Biochemist: The target is a bacterial DUF4286 family protein: MTAYFIVRAEVEPDARDAFDRWYETEHLPDAVAALGAAGASRGWSGVEDNVHVAFYEFADMAAVQRMMASDALKGMIAEFSRHWDGKVTRTRDAVELIQKI

The starting binder is: MFSESEKILIDILYNIVNRIIRRLWRLLYVAAEQGDKERARRIGEIIEELSRIREILRRLMEAR

This is the structural model for those sequences.
Amino acid sequence: MTAYFIVRAEVEPDARDAFDRWYETEHLPDAVAALGAAGASRGWSGVEDNVHVAFYEFADMAAVQRMMASDALKGMIAEFSRHWDGKVTRTRDAVELIQKI
Amino acid sequence: MFSESEKILIDILYNIVNRIIRRLWRLLYVAAEQGDKERARRIGEIIEELSRIREILRRLMEAR
């Protein structure tokens, strides 16, 4: 069953434009390559100001779990922190897609 | 202040470095999947060096 690794970020308002450009041009493509994702998408919340959500697609939950334990994810987290420490707060989730209609 | 042709060249270089970094991340992923920690570590070092260059190029584009 397809599974998603989901990263939710609360971004300080004065960092939002730079964060958006960075995510588009550098981070999302790098992360797909680094994490072995089949694809990714991202967007801004329509209900919470300055909340960004990225979705990384994997073949199954086992693939997500291997990725979450990987040195590649650790490297991506460190790179993120170098850019955004003090300006962005993150949470992460892993969701198995069990129904699509 | 950069000329129009210099701005175009900086943008081209920035995109080239982006593509190199993405390929290096993919190689790191492959090394990690194979359990080759030393190769993954060395690729990570190259990514760090190129990431510094990418940041400089990005700043040059933004400082216009």

Structural biologist: Every structure and binding outcome here is computed, not measured.

Biochemist: The starting binder is the reference for the first step. What does I21E/L28F/K37R do?

Structural biologist: Binder L28 rests against target A72, while I21 and K37 only graze target D30 and D71. Predicted affinity decreases sharply, and no reliable complex emerges. A glutamate near D30 could be repelled, but the three substitutions cannot be separated.

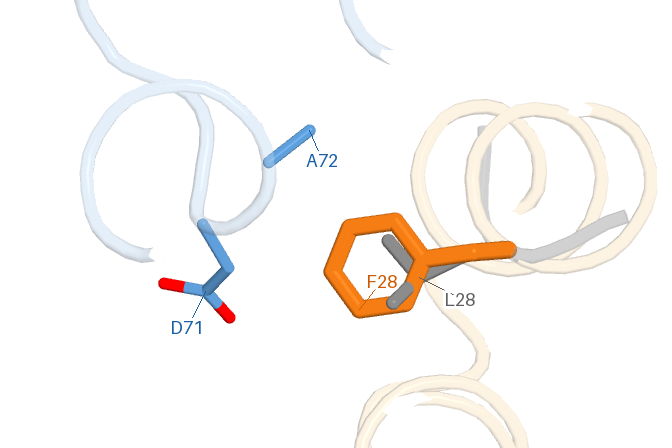
L28F overlaid on the reference pose near D71 and A72, with the old side chain gray, the new one orange and target residues blue. Each close-up shows one of several predicted models, with close polar atoms joined by dashes; a bond that most other predictions lack is treated as absent in the text.

Biochemist: What about Y14R/W25Y, both in the binder's first helix?

Structural biologist: Y14 hydrogen-bonds to target T25 and E26, and W25 lies against target D30, A33, A34, G75 and M76. The pair is predicted to be damaging. R14 hardly reaches Y14's partners, and Y25 keeps all the tryptophan's contacts except G75. Losing Y14's interactions may be the greater cost.

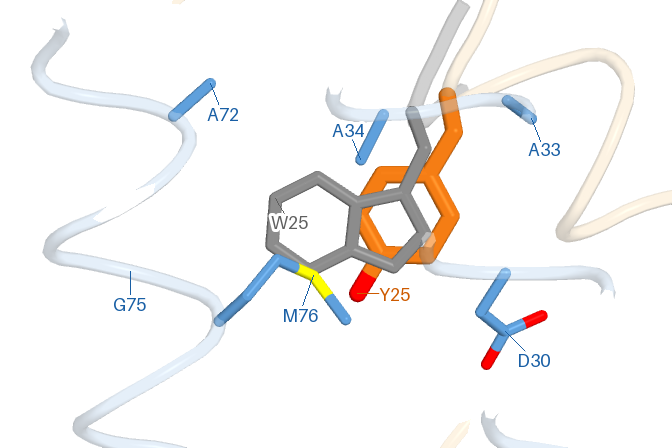
W25Y beside target D30, A33, A34, A72, G75 and M76.

Biochemist: And N18D/R54N?

Structural biologist: N18 brushes target T25 and E26, while R54, in the binder's second helix, forms salt bridges with target E26 and D30. Predicted affinity decreases steeply, leaving no trustworthy pose. Removing a positive charge and adding a negative one probably suits this acidic patch poorly.

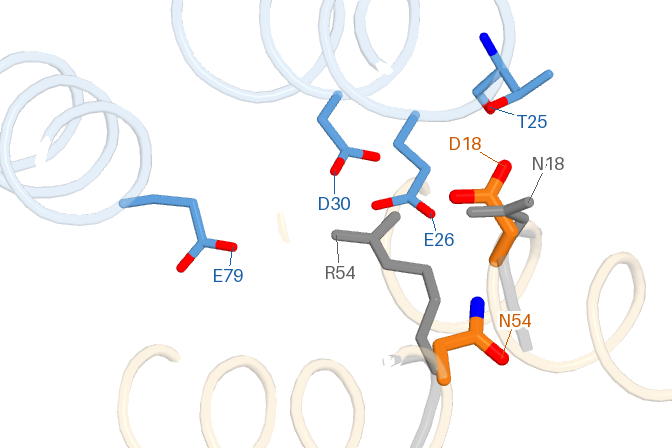
R54N and N18D overlaid on the reference pose near target T25, E26, D30 and E79.

Biochemist: How does R54F/R58L/E62D fare?

Structural biologist: Besides R54's bridges, binder R58 pairs with target E26 and hydrogen-bonds to H83. E62 skims target R21. The combination is predicted to be severely damaging, with no dependable binding mode. Hydrophobic side chains cannot replace the arginines' charge pairing, which is the likely problem.

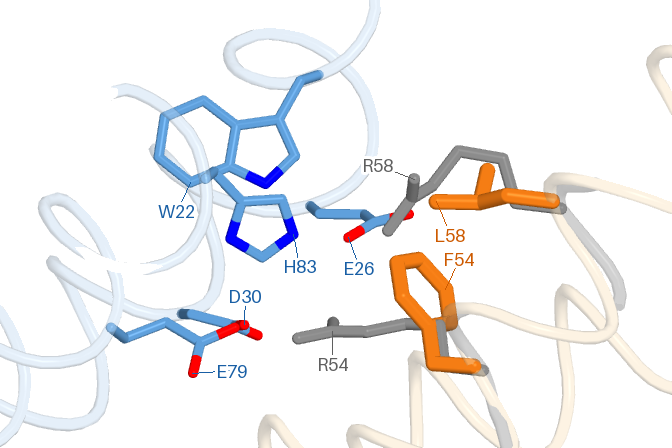
R54F and R58L overlaid on the reference pose near target W22, E26, D30, E79 and H83.

Biochemist: What happens with R54I/E62K?

Structural biologist: This changes the arginine bridging E26 and D30 and the glutamate at the edge of R21. Again predicted affinity decreases greatly, and the binder's placement is uncertain. R58 and an added lysine apparently cannot stand in for R54, though E62K may carry its own cost.

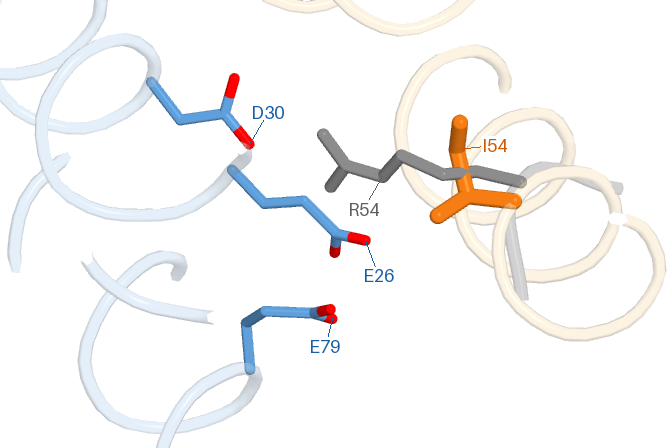
R54I overlaid on the reference pose near target E26, D30 and E79.

Biochemist: And R58F alone?

Structural biologist: R58 links to target E26 and H83, and replacing it is predicted to be damaging, though the complex holds together. F58 settles against target W22 instead. That aromatic contact seems not to repay the lost salt bridge and hydrogen bond.

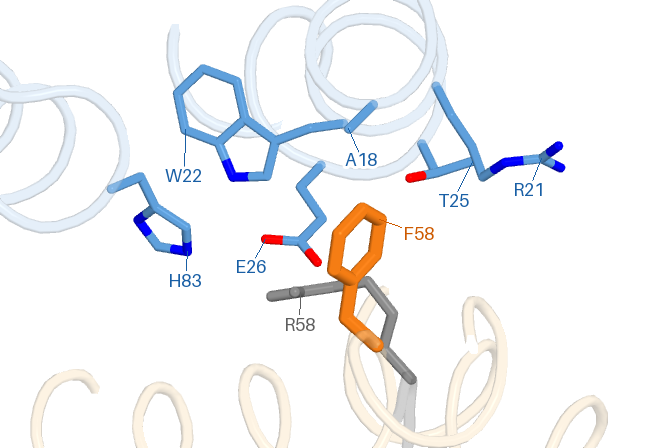
R58F among target A18, R21, W22, T25, E26 and H83.

Biochemist: What does Y14N do?

Structural biologist: The tyrosine both packs against target E26 and hydrogen-bonds to it and T25. Predicted affinity decreases markedly. N14 makes no lasting contact, and a new salt bridge between binder E48 and target R82 does not compensate. Asparagine can hydrogen-bond, but is probably too short to reach.

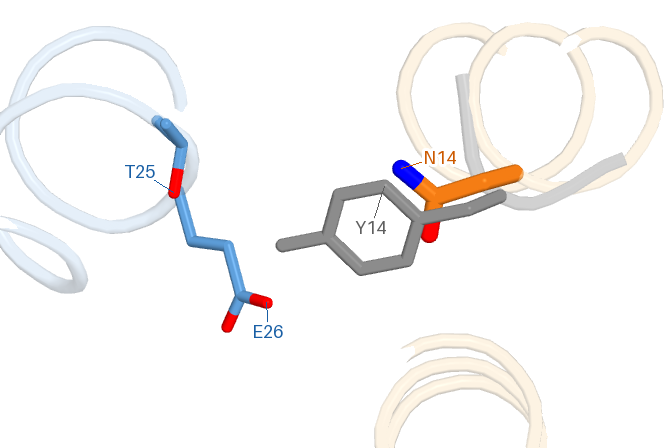
Y14N beside target T25 and E26.

Biochemist: How about W25Y by itself?

Structural biologist: The tryptophan covers target D30, A33, A34, G75 and M76. This substitution is predicted to be advantageous, and the variant becomes the reference. Y25 gives up G75, and binder Y29 loses A34, so the contacts don't explain the gain; perhaps the smaller ring fits more comfortably. It also points to Y14R as the liability in the earlier pair.

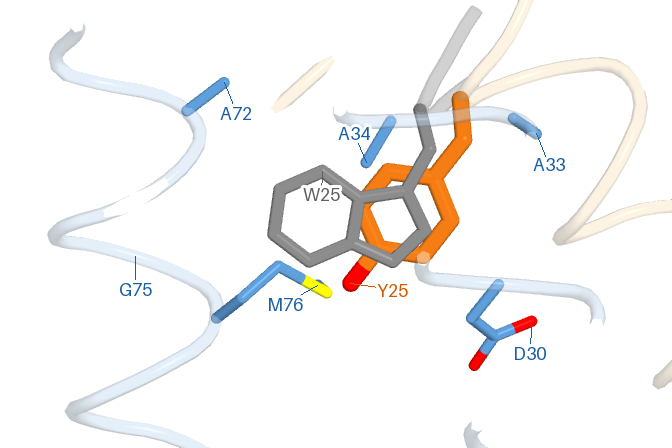
W25Y with target D30, A33, A34, A72, G75 and M76.

Biochemist: What does E62A do on that background?

Structural biologist: E62 has only glancing contact with target R21. Alanine is predicted to be tolerated, with no real change, so the reference stays. A62 has no persistent partner, suggesting this position contributes little.

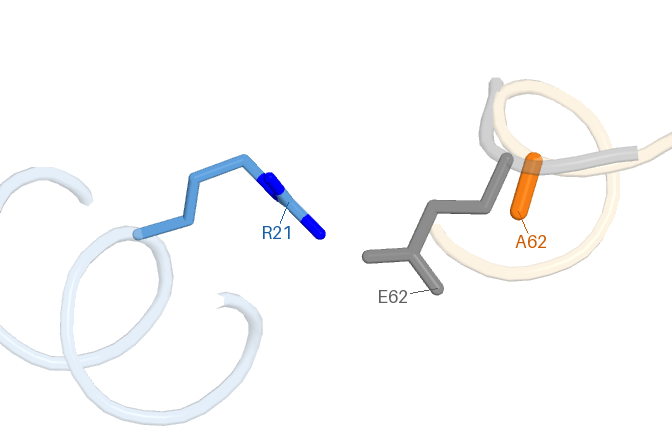
E62A near target R21.

Biochemist: And Y25L/R54I?

Structural biologist: Y25 sits on target D30, A33, A34 and M76, and R54 bridges E26 and D30. The pair is predicted to be highly damaging, and no convincing pose remains. Every R54 replacement so far has done this, always alongside other substitutions, so leucine's share is unknown.

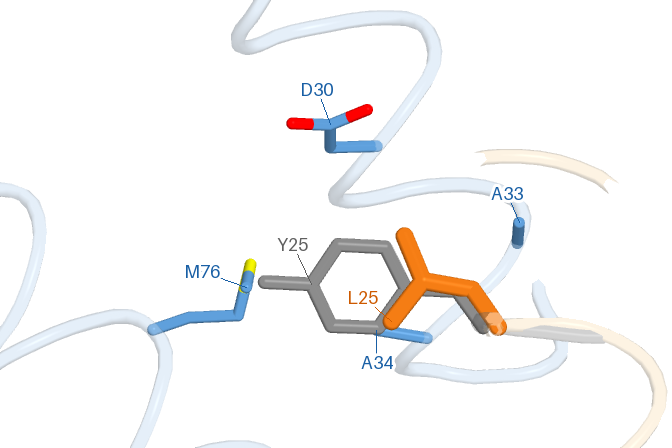
Y25L overlaid on the reference pose near target D30, A33, A34 and M76.

Biochemist: What comes of I46R/A63Q?

Structural biologist: Neither I46, in the binder's second helix, nor A63, at its tail, keeps contact with the target. Predicted affinity increases, and both substitutions enter the reference. The new residues make no stable contact either, so the interface offers no explanation. An effect on the binder's own fold or overall charge is possible.

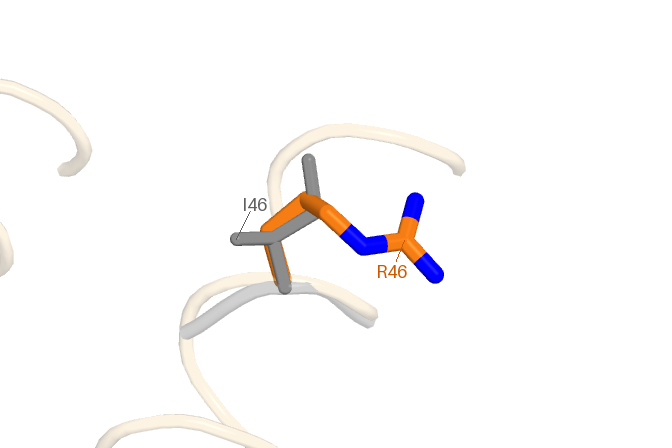
I46R, with no target residue close enough to draw.

Biochemist: How does Y14F/L28F/E55D compare?

Structural biologist: Y14 packs against and hydrogen-bonds to target T25 and E26. L28 has lost its hold on the target in this reference, and E55 has none. The set is predicted to be tolerated, without a gain, and is not kept. F14 still packs against E26, F28 meets A72, and D55 pairs with target R82 while approaching the like-charged E79. The ring at 14 may matter more than its hydroxyl, unless the other substitutions mask a loss.

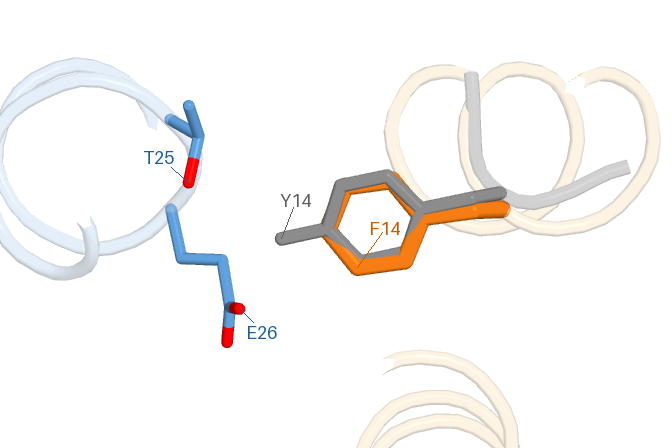
Y14F beside target T25 and E26.

Biochemist: And S51N/M61Q?

Structural biologist: Neither original residue engages the target consistently. Predicted affinity is essentially unchanged, and the reference stands. N51 just grazes target E79 and Q61 finds no partner, so both seem peripheral.

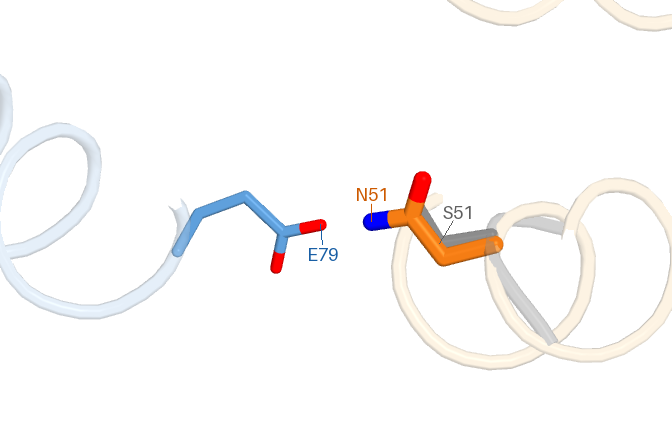
S51N near target E79.

Biochemist: What does L28F do alone?

Structural biologist: L28 has no regular target partner here. With phenylalanine, predicted affinity decreases. F28 makes no sustained contact either, so the cause is unclear.

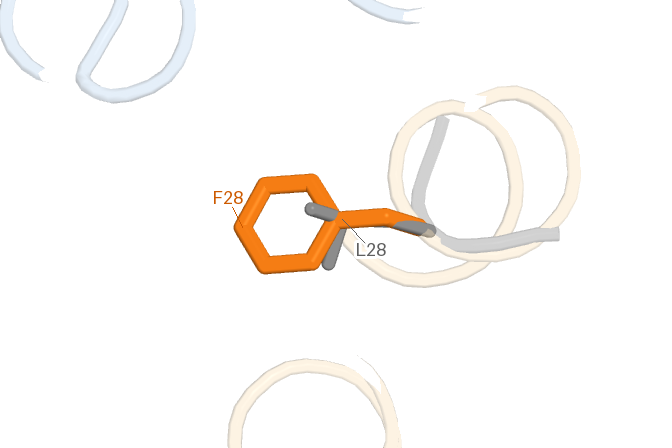
L28F, with no target residue within drawing range.

Biochemist: What about Y25I/R26K/R58P?

Structural biologist: Y25 covers the target patch around A33 and A34, binder R26 leans on A33, and R58 binds target E26 and H83. Together these are predicted to be very damaging, with no credible pose. Proline removes a salt bridge and may disrupt the helix, while isoleucine lacks the ring's broad face. Any of the three could contribute.

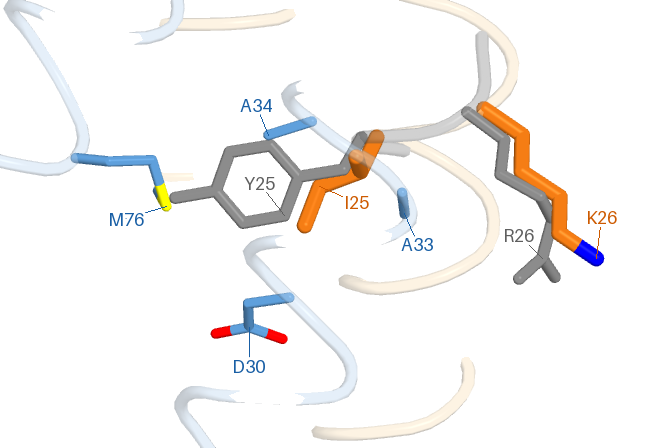
Y25I and R26K overlaid on the reference pose near target D30, A33, A34 and M76.

Biochemist: And L28F/A32E/E55D?

Structural biologist: None of the three original residues holds a steady target contact. The combination is predicted to be advantageous and becomes the reference. F28 packs against target D71 and A72. E32 lies against S70 and D71 and hydrogen-bonds to the backbone of D71 and A72, despite D71's like charge. D55 bridges to R82 near E79, and binder Y29 regains A34, though R58 loses its bond to H83. E32 may secure this edge so that F28 can pack, but no step isolates it.

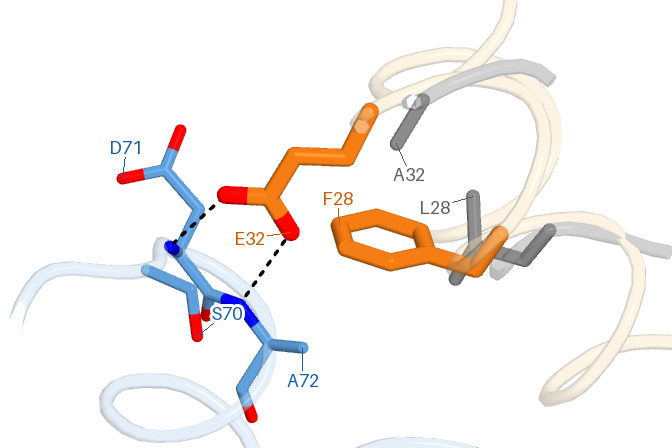
A32E and L28F beside target S70, D71 and A72.

Biochemist: Which design is best overall?

Structural biologist: That one, carrying W25Y/L28F/A32E/I46R/E55D/A63Q. Its predicted affinity is far above the starting binder's, and its modelled interface is confident: MFSESEKILIDILYNIVNRIIRRLYRLFYVAEEQGDKERARRIGERIEELSRIRDILRRLMEQR

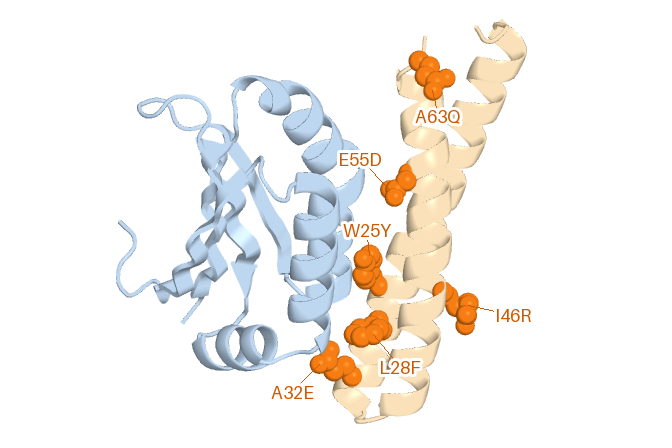
The final complex, target pale blue and binder pale orange, with side chains that differ from the start as orange spheres.

Biochemist: So what does this target want from a binder?

Structural biologist: The predictions favor arginines at binder positions 54 and 58, facing the acidic patch of target E26 and D30. They favor an aromatic ring at 14 against E26, and tyrosine over tryptophan at 25, across D30, A33, A34 and M76. Binder R22 and Y29 add contacts around target P29 and A34 to G36, though neither is varied. F28, E32 and D55 are favored as a set, reaching target S70 to A72 and R82, while positions 51, 61 and 62 look permissive.

The predictions argue against uncharged replacements for R54 or R58, asparagine or arginine at 14, and F28 on its own. Aliphatic residues at 25 and new acids at 18 or 21 also look risky, although they appear only in combinations.